Redesigning a minibinder against a staphylococcal GA-like domain

The target is a GA-like domain-containing protein from Staphylococcus.

Target sequence: NGVLDTEQLSEATQAVTNAEQAKTAVDTKLAEVTSDGLVTPDEKSEVDALIQALESAKQTAKEKLNSVPSGTIGKD

Starting minibinder: SAAAAAAAGSGNIYDLLKIAVEIILDAIDLIFKLIDIIEKSGFKKEAKKLKKKAKKTKKEADEILDEINN

Predicted starting complex, target first:
Amino acid sequence: NGVLDTEQLSEATQAVTNAEQAKTAVDTKLAEVTSDGLVTPDEKSEVDALIQALESAKQTAKEKLNSVPSGTIGKD
Amino acid sequence: SAAAAAAAGSGNIYDLLKIAVEIILDAIDLIFKLIDIIEKSGFKKEAKKLKKKAKKTKKEADEILDEINN
């Protein structure tokens, strides 16, 4: 019941939402840095946090992919 | 996004996961731009560490996309 499973569909949608939120944070930070050009010691910590958010979004997508049984509708 | 809404409406889990991974890959490209700015500002050791993390995340995202497309 992969494509009709409400829980799996909700979880896959959450993976997209997490990815969109992480990308928005990266877009915002890039715009800030390119607007002013000021790079501070905190910039590396902030970029590290952005990478961590992307790693979390990636892990969420991987977990949802692994939860879909082989042969589920839509795999083809 | 519009593509995500269309995929959710169709109920195709693989399309949703593909969209998520593609967004992640797009964000990683922007991360490399940020890291380049950090490097050019003189923080080369920090940039090197960040590049290593971003490359690992990119490789894993590429692998997930390959799984979805196979």
């Amino acid at each position: 019941n992969g494509v009709l499973d409400t829980e799996q569909l909700s979880e896959a949608t959450q993976a997209v939402t997490n990815a969109e939120q992480a990308k928005t944070a990266v877009d915002t930070k890039l715009a800030e840095v390119t607007s002013d050009g000021l790079v501070t010691p905190d910039e590396k910590s902030e970029v590290d946090a952005l990478i961590q958010a992307l790693e979390s979004a990636k892990q969420t997508a991987k977990e949802k992919l692994n939860s879909v049984p082989s042969g589920t509708i839509g795999k083809d | 996004s519009a593509a995500a809404a269309a995929a959710a409406g169709s109920g195709n889990i693989y399309d949703l996961l593909k969209i998520a991974v593609e967004i992640i890959l797009d964000a990683i490209d922007l991360i490399f731009k940020l890291i380049d700015i950090i490097e050019k500002s003189g923080f080369k050791k920090e940039a090197k560490k960040l590049k290593k993390k971003a490359k690992k995340t990119k490789k894993e995202a590429d692998e997930i996309l390959d799984e979805i497309n196979n």

Every structure and binding outcome described here comes from prediction, and none has been measured.

Round 1 takes the starting design as the template and puts phenylalanine in place of the binder's Tyr14, which rests against Leu65 and Gly74 of the target. Given this substitution, the model expects diminished binding. Phe14 keeps those partners and adds the target's Val68 and Ile73, so the contacts do not explain the decline. The template changes only when a round improves on it, and Tyr14 stays.

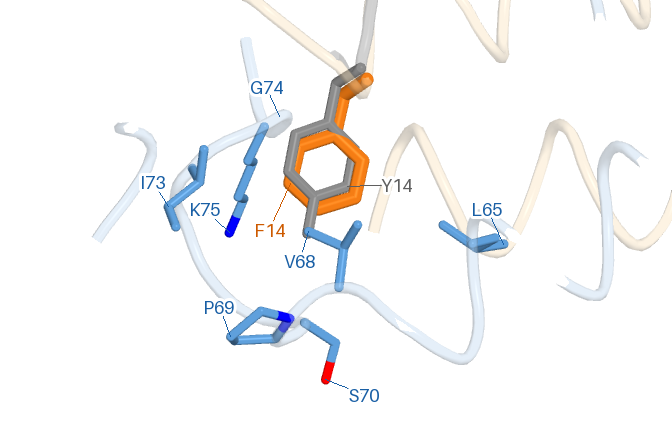
Phenylalanine (orange) in place of binder Tyr14 (gray), with target residues in blue, including Leu65, Val68, Ile73 and Gly74. Throughout, dashed lines are the polar contacts of just the one model drawn; the text counts only contacts that most of the models share.

Round 2 puts alanine in place of Glu67, which leans on target Leu65 from the binder's third helix. When it comes to this change, predicted binding gets worse. Ala67 only grazes target Lys75, and the second helix loses contacts with target Ala12 and Ala15. Glutamate has a nonpolar stem beneath its charge, and alanine is probably too short to cover the leucine in the same way.

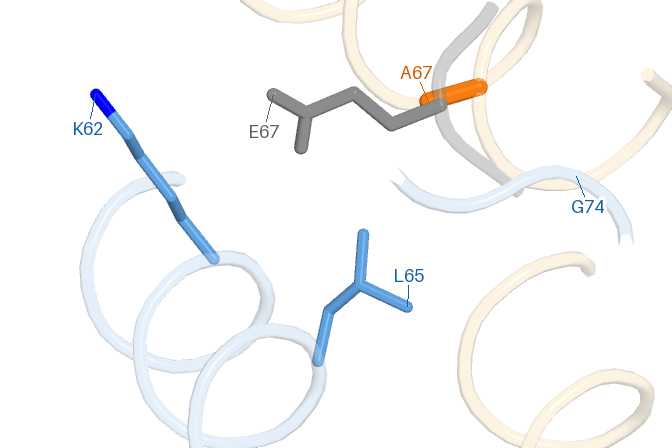
Alanine in place of binder Glu67, with target Lys62, Leu65 and Gly74.

Round 3 tries phenylalanine in place of Ile23, which sits in the binder's second helix against target Ala19, Glu20 and Lys23. Following the substitution, modelled binding is reduced. The ring keeps these neighbours and reaches target Val16, but contacts with target Ala12, Ala15 and Leu50 are lost elsewhere. The extra bulk may unsettle the fit along the helix.

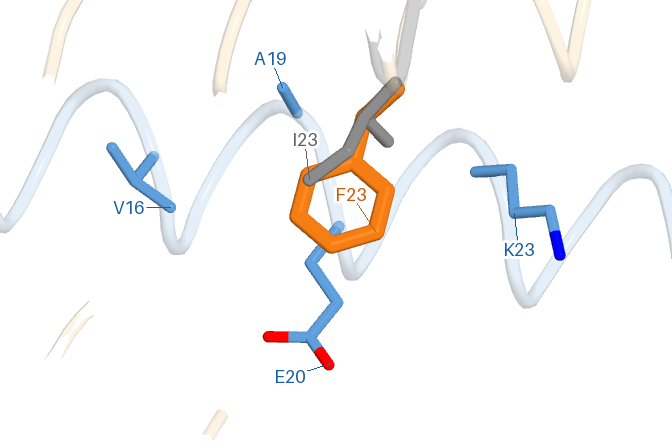
Phenylalanine in place of binder Ile23, with target Val16, Ala19, Glu20 and Lys23.

Round 4 puts phenylalanine in place of the binder's Ile24, which lies among target Ala19, Ala57 and Lys58. Given this change, the model expects greatly diminished binding. It cannot place the binder reliably, so there are no new contacts to read. The small alanines probably let the helix approach closely, leaving little room for a rigid ring.

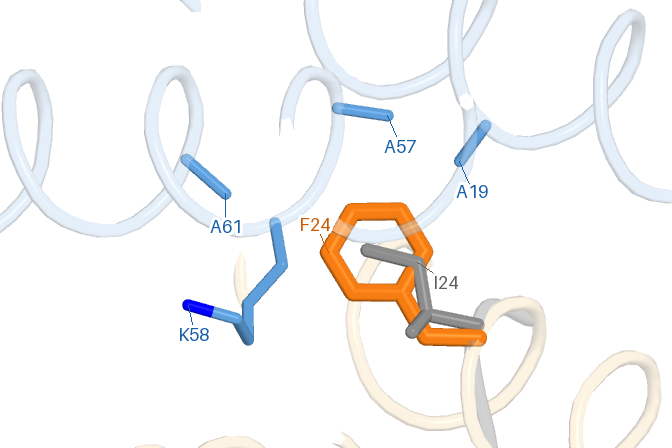
Phenylalanine in place of binder Ile24, with target Ala19, Ala57, Lys58 and Ala61.

Round 5 introduces glutamate in place of Leu34, a second-helix residue touching target Lys29, Leu30, Val33 and Val47. With glutamate here, predicted binding gets worse, and no dependable arrangement of the complex emerges. A likely cause is the cost of stripping water from a charged group to set it against a mostly nonpolar patch, even with a lysine nearby.

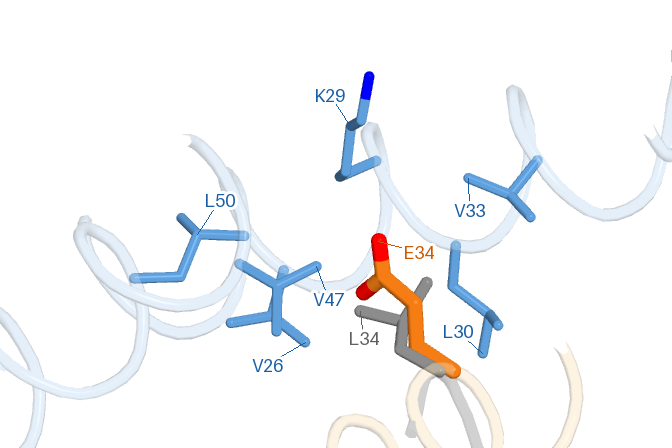
Glutamate in place of binder Leu34, with target residues including Lys29, Leu30, Val33 and Val47.

Round 6 tries methionine in place of Leu17, which meets target Ala12, Ala61, Lys64 and Leu65 from the second helix. Following this change, computed binding is reduced. Met17 retains them all and adds target Ala15, which the binder's Ala20 gives up, while binder Glu60 comes close to the similarly charged target Glu55. Compact leucine may fit this site better than a longer, more flexible chain.

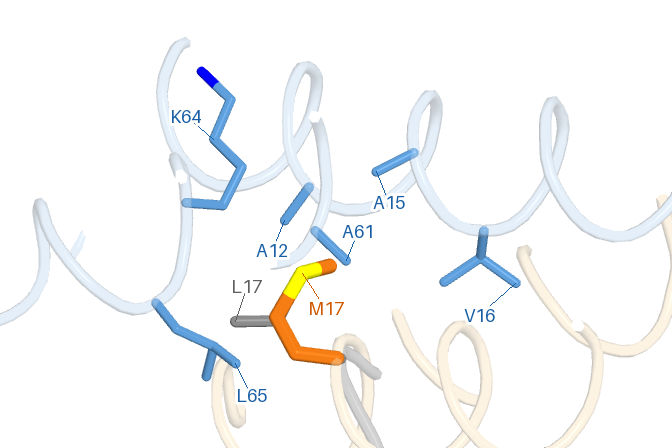
Methionine in place of binder Leu17, with target residues including Ala12, Ala15, Ala61, Lys64 and Leu65.

Round 7 puts methionine in place of the binder's Leu50, in the third helix against target Val47, Asp48 and Ile51. Given this substitution, the model expects improved binding. Met50 holds those contacts and extends to target Lys44. Its longer reach plausibly suits this stretch of helix, outweighing some packing lost elsewhere against target Asp27, Leu50 and Glu55. The design with Met50 becomes the template.

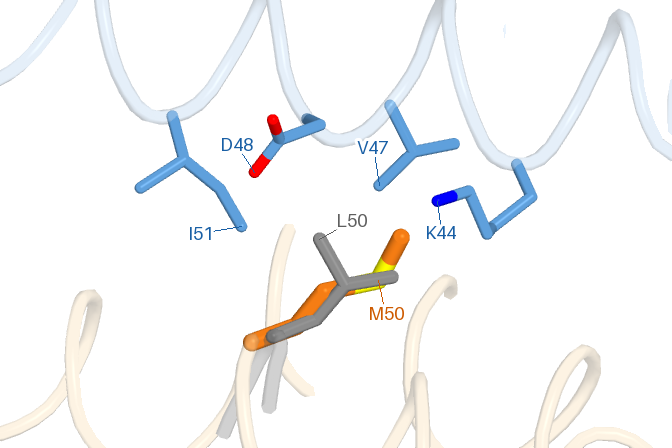
Methionine in place of binder Leu50, with target Lys44, Val47, Asp48 and Ile51.

Round 8 repeats phenylalanine in place of Ile24 on the new template, where the isoleucine still meets target Ala19, Ala57 and Lys58. In this setting, predicted binding gets much worse, and the binder's position is again uncertain. The same result on both templates suggests a local shortage of space that Met50 does not relieve.

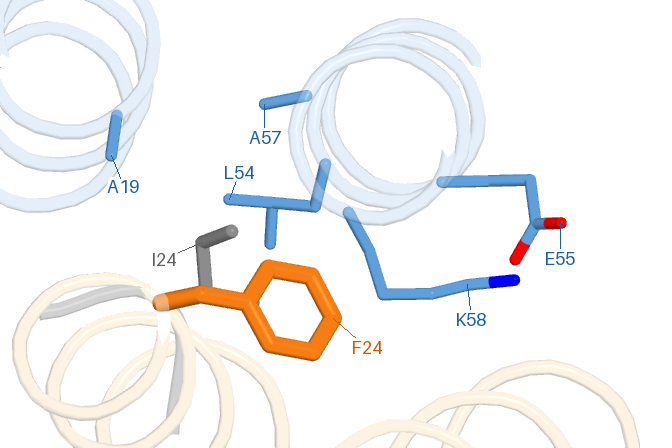
Phenylalanine in place of binder Ile24, with target Ala19, Leu54, Glu55, Ala57 and Lys58.

Round 9 puts tryptophan in place of the binder's Leu30, a second-helix residue touching Val26 and Leu30 of the target. Following the substitution, modelled binding is reduced. Trp30 keeps the target's leucine but loses the valine. Binder Asp26 gains a salt bridge to target Lys23, while binder Met50 slips off target Val47. The large indole ring probably sits poorly here.

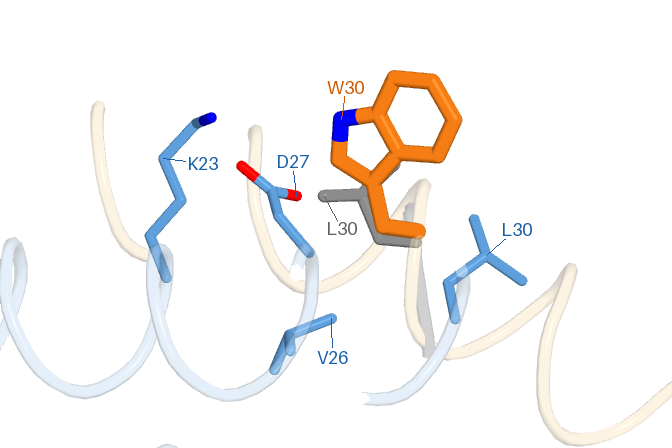
Tryptophan in place of binder Leu30, with target Lys23, Val26, Asp27 and Leu30.

Round 10 tries glycine in place of Thr57, which hydrogen-bonds to target Glu55 from the third helix. Given glycine, the model expects diminished binding. Gly57 scarcely reaches target Glu55 and Lys58, although binder Leu30 regains contact with target Asp27. Glycine offers nothing in exchange for the lost side chain and tends to loosen helices, and either effect could contribute.

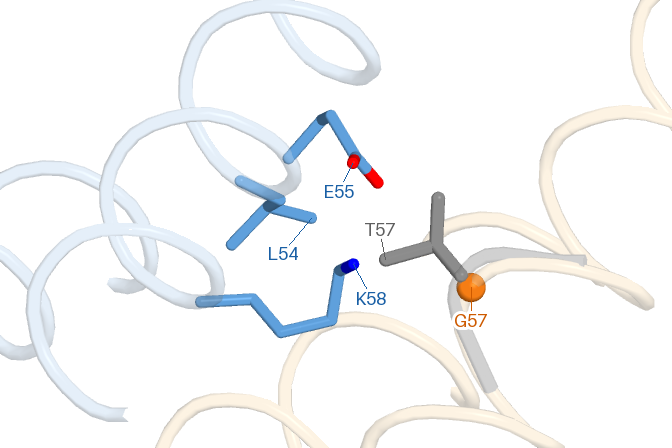
Glycine in place of binder Thr57, with target Leu54, Glu55 and Lys58.

Round 11 puts tyrosine in place of Glu60. This third-helix glutamate lies against target Lys58 and forms a salt bridge with it, but is also near the negative charge of target Glu55. When it comes to tyrosine, predicted binding gets much worse. The modelled complex is too uncertain to inspect, though losing the charge pair while adding a bulky ring is a reasonable explanation.

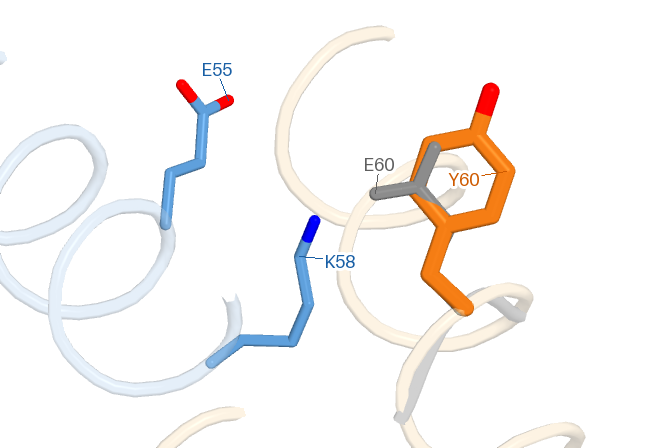
Tyrosine in place of binder Glu60, with target Glu55 and Lys58.

Round 12 introduces leucine in place of Ile13, early in the second helix, where it touches target Gln8 and Leu9. Following this change, computed binding is reduced. Leu13 leaves those residues for target Ala12 and Val68. Since the two side chains are isomers, the difference probably comes from where they branch and which surface that lets them cover.

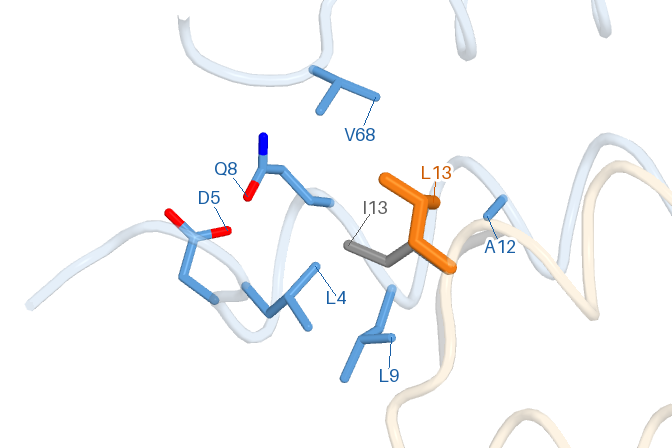
Leucine in place of binder Ile13, with target residues including Gln8, Leu9, Ala12 and Val68.

Round 13 tries serine in place of the binder's Glu60, the salt-bridge partner of target Lys58 and neighbour of target Glu55. Given serine, the model expects diminished binding. Ser60 still touches the lysine and hydrogen-bonds to it, while binder Leu16 loses target Leu9. Together with the tyrosine result, this suggests that the salt bridge is worth more than the nearby repulsion costs.

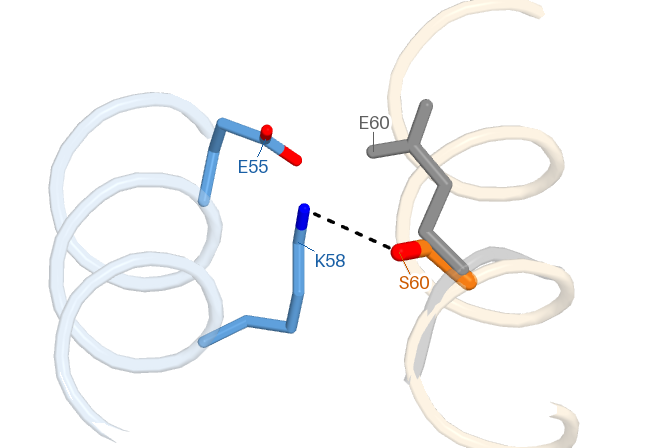
Serine in place of binder Glu60, with target Glu55 and Lys58.

Round 14 puts glycine in place of Ala4, in the binder's first helix, where it lightly brushes target Val16 and Glu20. With this substitution, predicted binding gets worse. Gly4 keeps only a faint contact with the valine. So small a change in contacts explains little, and the cost may lie in a less stable first helix.

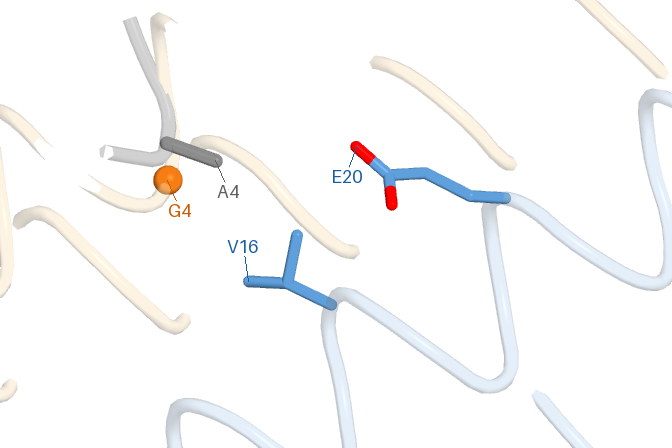
Glycine in place of binder Ala4, with target Val16 and Glu20.

Round 15 introduces tyrosine in place of the binder's Ala61, a third-helix residue just within reach of target Lys58. Following the substitution, modelled binding is sharply reduced, with no trustworthy placement of the binder. A residue that hardly meets the target can still be hemmed in, and tyrosine may crowd either the interface or the binder's own helices.

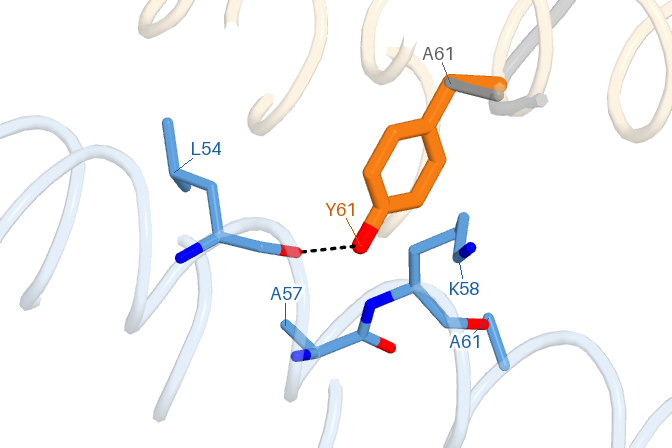
Tyrosine in place of binder Ala61, with the target's Leu54, Ala57, Lys58 and Ala61.

Round 16 tries methionine in place of the binder's Tyr14, which in the current template lies against target Leu65, Val68, Thr72, Ile73 and Gly74. Given methionine, the model expects essentially unaltered binding. Met14 touches target Leu65, Gly74 and Lys75, and binder Leu16 loses target Leu9. Neither the ring nor its hydroxyl appears indispensable, which leaves the earlier phenylalanine result unexplained. The template keeps Tyr14.

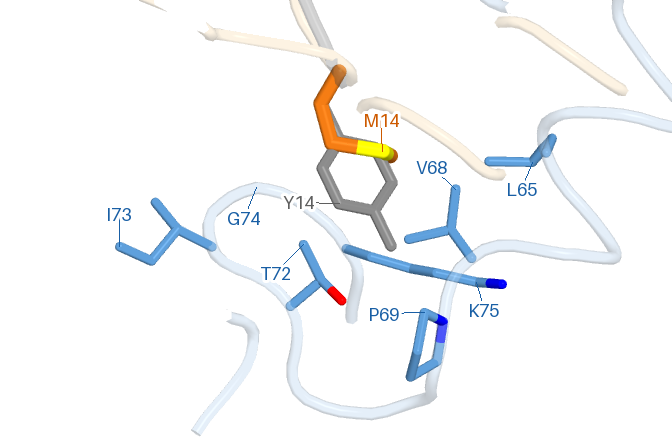
Methionine in place of binder Tyr14, with target residues including Leu65, Val68, Gly74 and Lys75.

Round 17 puts phenylalanine in place of Ile35, a second-helix residue that only skims target Ile51. When it comes to this substitution, predicted binding stays about where it was. Phe35 settles against target Val47 and Ile51, and binder Ile31 regains target Leu50, but other binder residues lose contacts with target Val26, Val47 and Asp48. The gains and losses seem to cancel, and Ile35 stays.

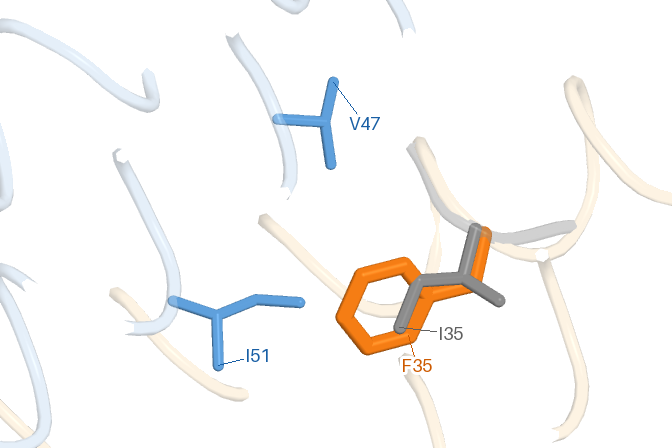
Phenylalanine in place of binder Ile35, with target Val47 and Ile51.

Round 18 tries asparagine in place of the binder's Leu30, which rests on the target's Val26 and Leu30. Following this change, computed binding is greatly enhanced. Asn30 gives up the valine, stays against the target's leucine and forms a hydrogen bond to target Asp27, while binder Ile31 recovers target Leu50. The small amide probably gives the aspartate a polar partner that leucine cannot supply, without the bulk of tryptophan. Asn30 joins Met50 in the template.

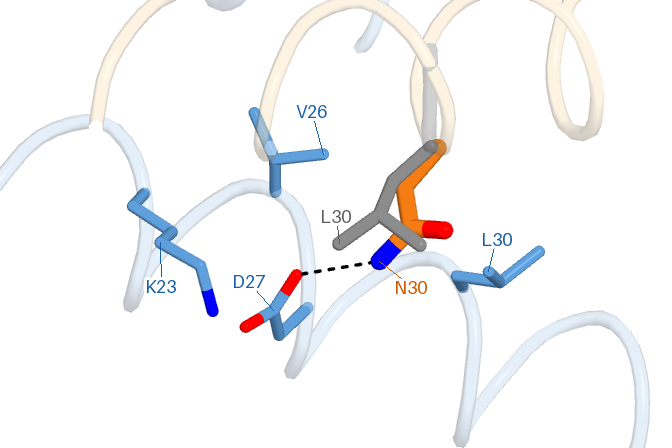
Asparagine in place of binder Leu30, with target Lys23, Val26, Asp27 and Leu30.

Round 19 puts isoleucine in place of the binder's Thr57, which now touches target Lys58 as well as hydrogen-bonding to target Glu55. Given isoleucine, the model expects roughly unaltered binding. Ile57 loses the hydrogen bond but lies against target Ile51, Leu54, Glu55 and Lys58. Broader packing apparently makes up for the polar contact, a trade unavailable to glycine. The template keeps Thr57.

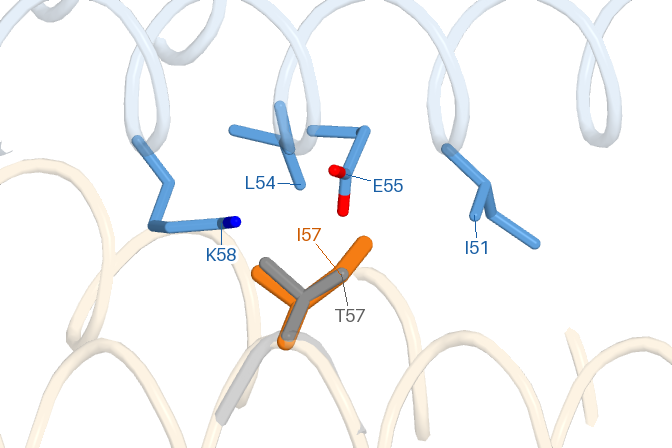
Isoleucine in place of binder Thr57, with target Ile51, Leu54, Glu55 and Lys58.

The best design overall is the template from round 18, with asparagine in place of Leu30 and methionine in place of Leu50. It is predicted to bind far better than the starting design, and its interface is modelled with confidence.

Final minibinder: SAAAAAAAGSGNIYDLLKIAVEIILDAIDNIFKLIDIIEKSGFKKEAKKMKKKAKKTKKEADEILDEINN

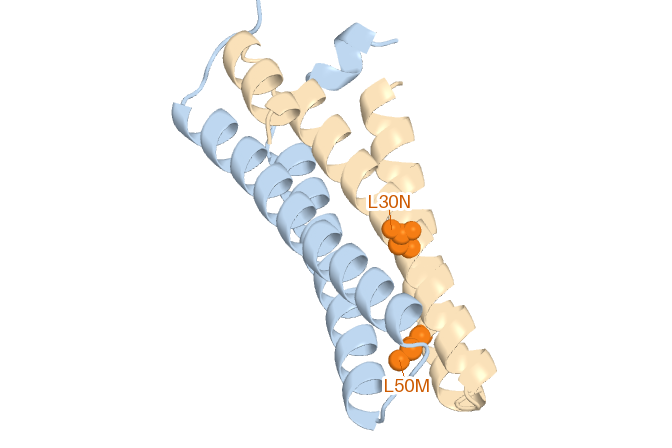
The whole final complex, with the target in pale blue, the binder in pale orange and the binder's Asn30 and Met50 side chains as orange spheres.

For this target, the predictions favor a binder whose second helix presents a closely fitted, mostly aliphatic face. On the binder, Ile13, Leu17, Ile23, Ile24 and Leu34 each fare better than the replacement tried, and Ile24, facing target Ala19 and Ala57, is especially intolerant of phenylalanine. Binder Leu16, Ala20, Ala27 and Ile31 add to this face but remain untested, while position 14 accepts tyrosine or methionine. The exception is binder position 30, where the favored side chain is small, polar and able to hydrogen-bond to target Asp27.

Along the binder's third helix, the predictions favor methionine at 50, reaching from target Lys44 to Ile51, glutamate at 60 to pair with target Lys58, and glutamate over alanine at 67 beside target Leu65. Position 57 can contribute through either a hydrogen bond or nonpolar packing. The predictions argue against aromatic rings at binder positions 23, 24, 30, 60 and 61, a negative charge at 34, and glycine at the helical positions 4 and 57. Extra contact alone is no sure guide, since a side chain that gains a neighbour often costs the binder another elsewhere.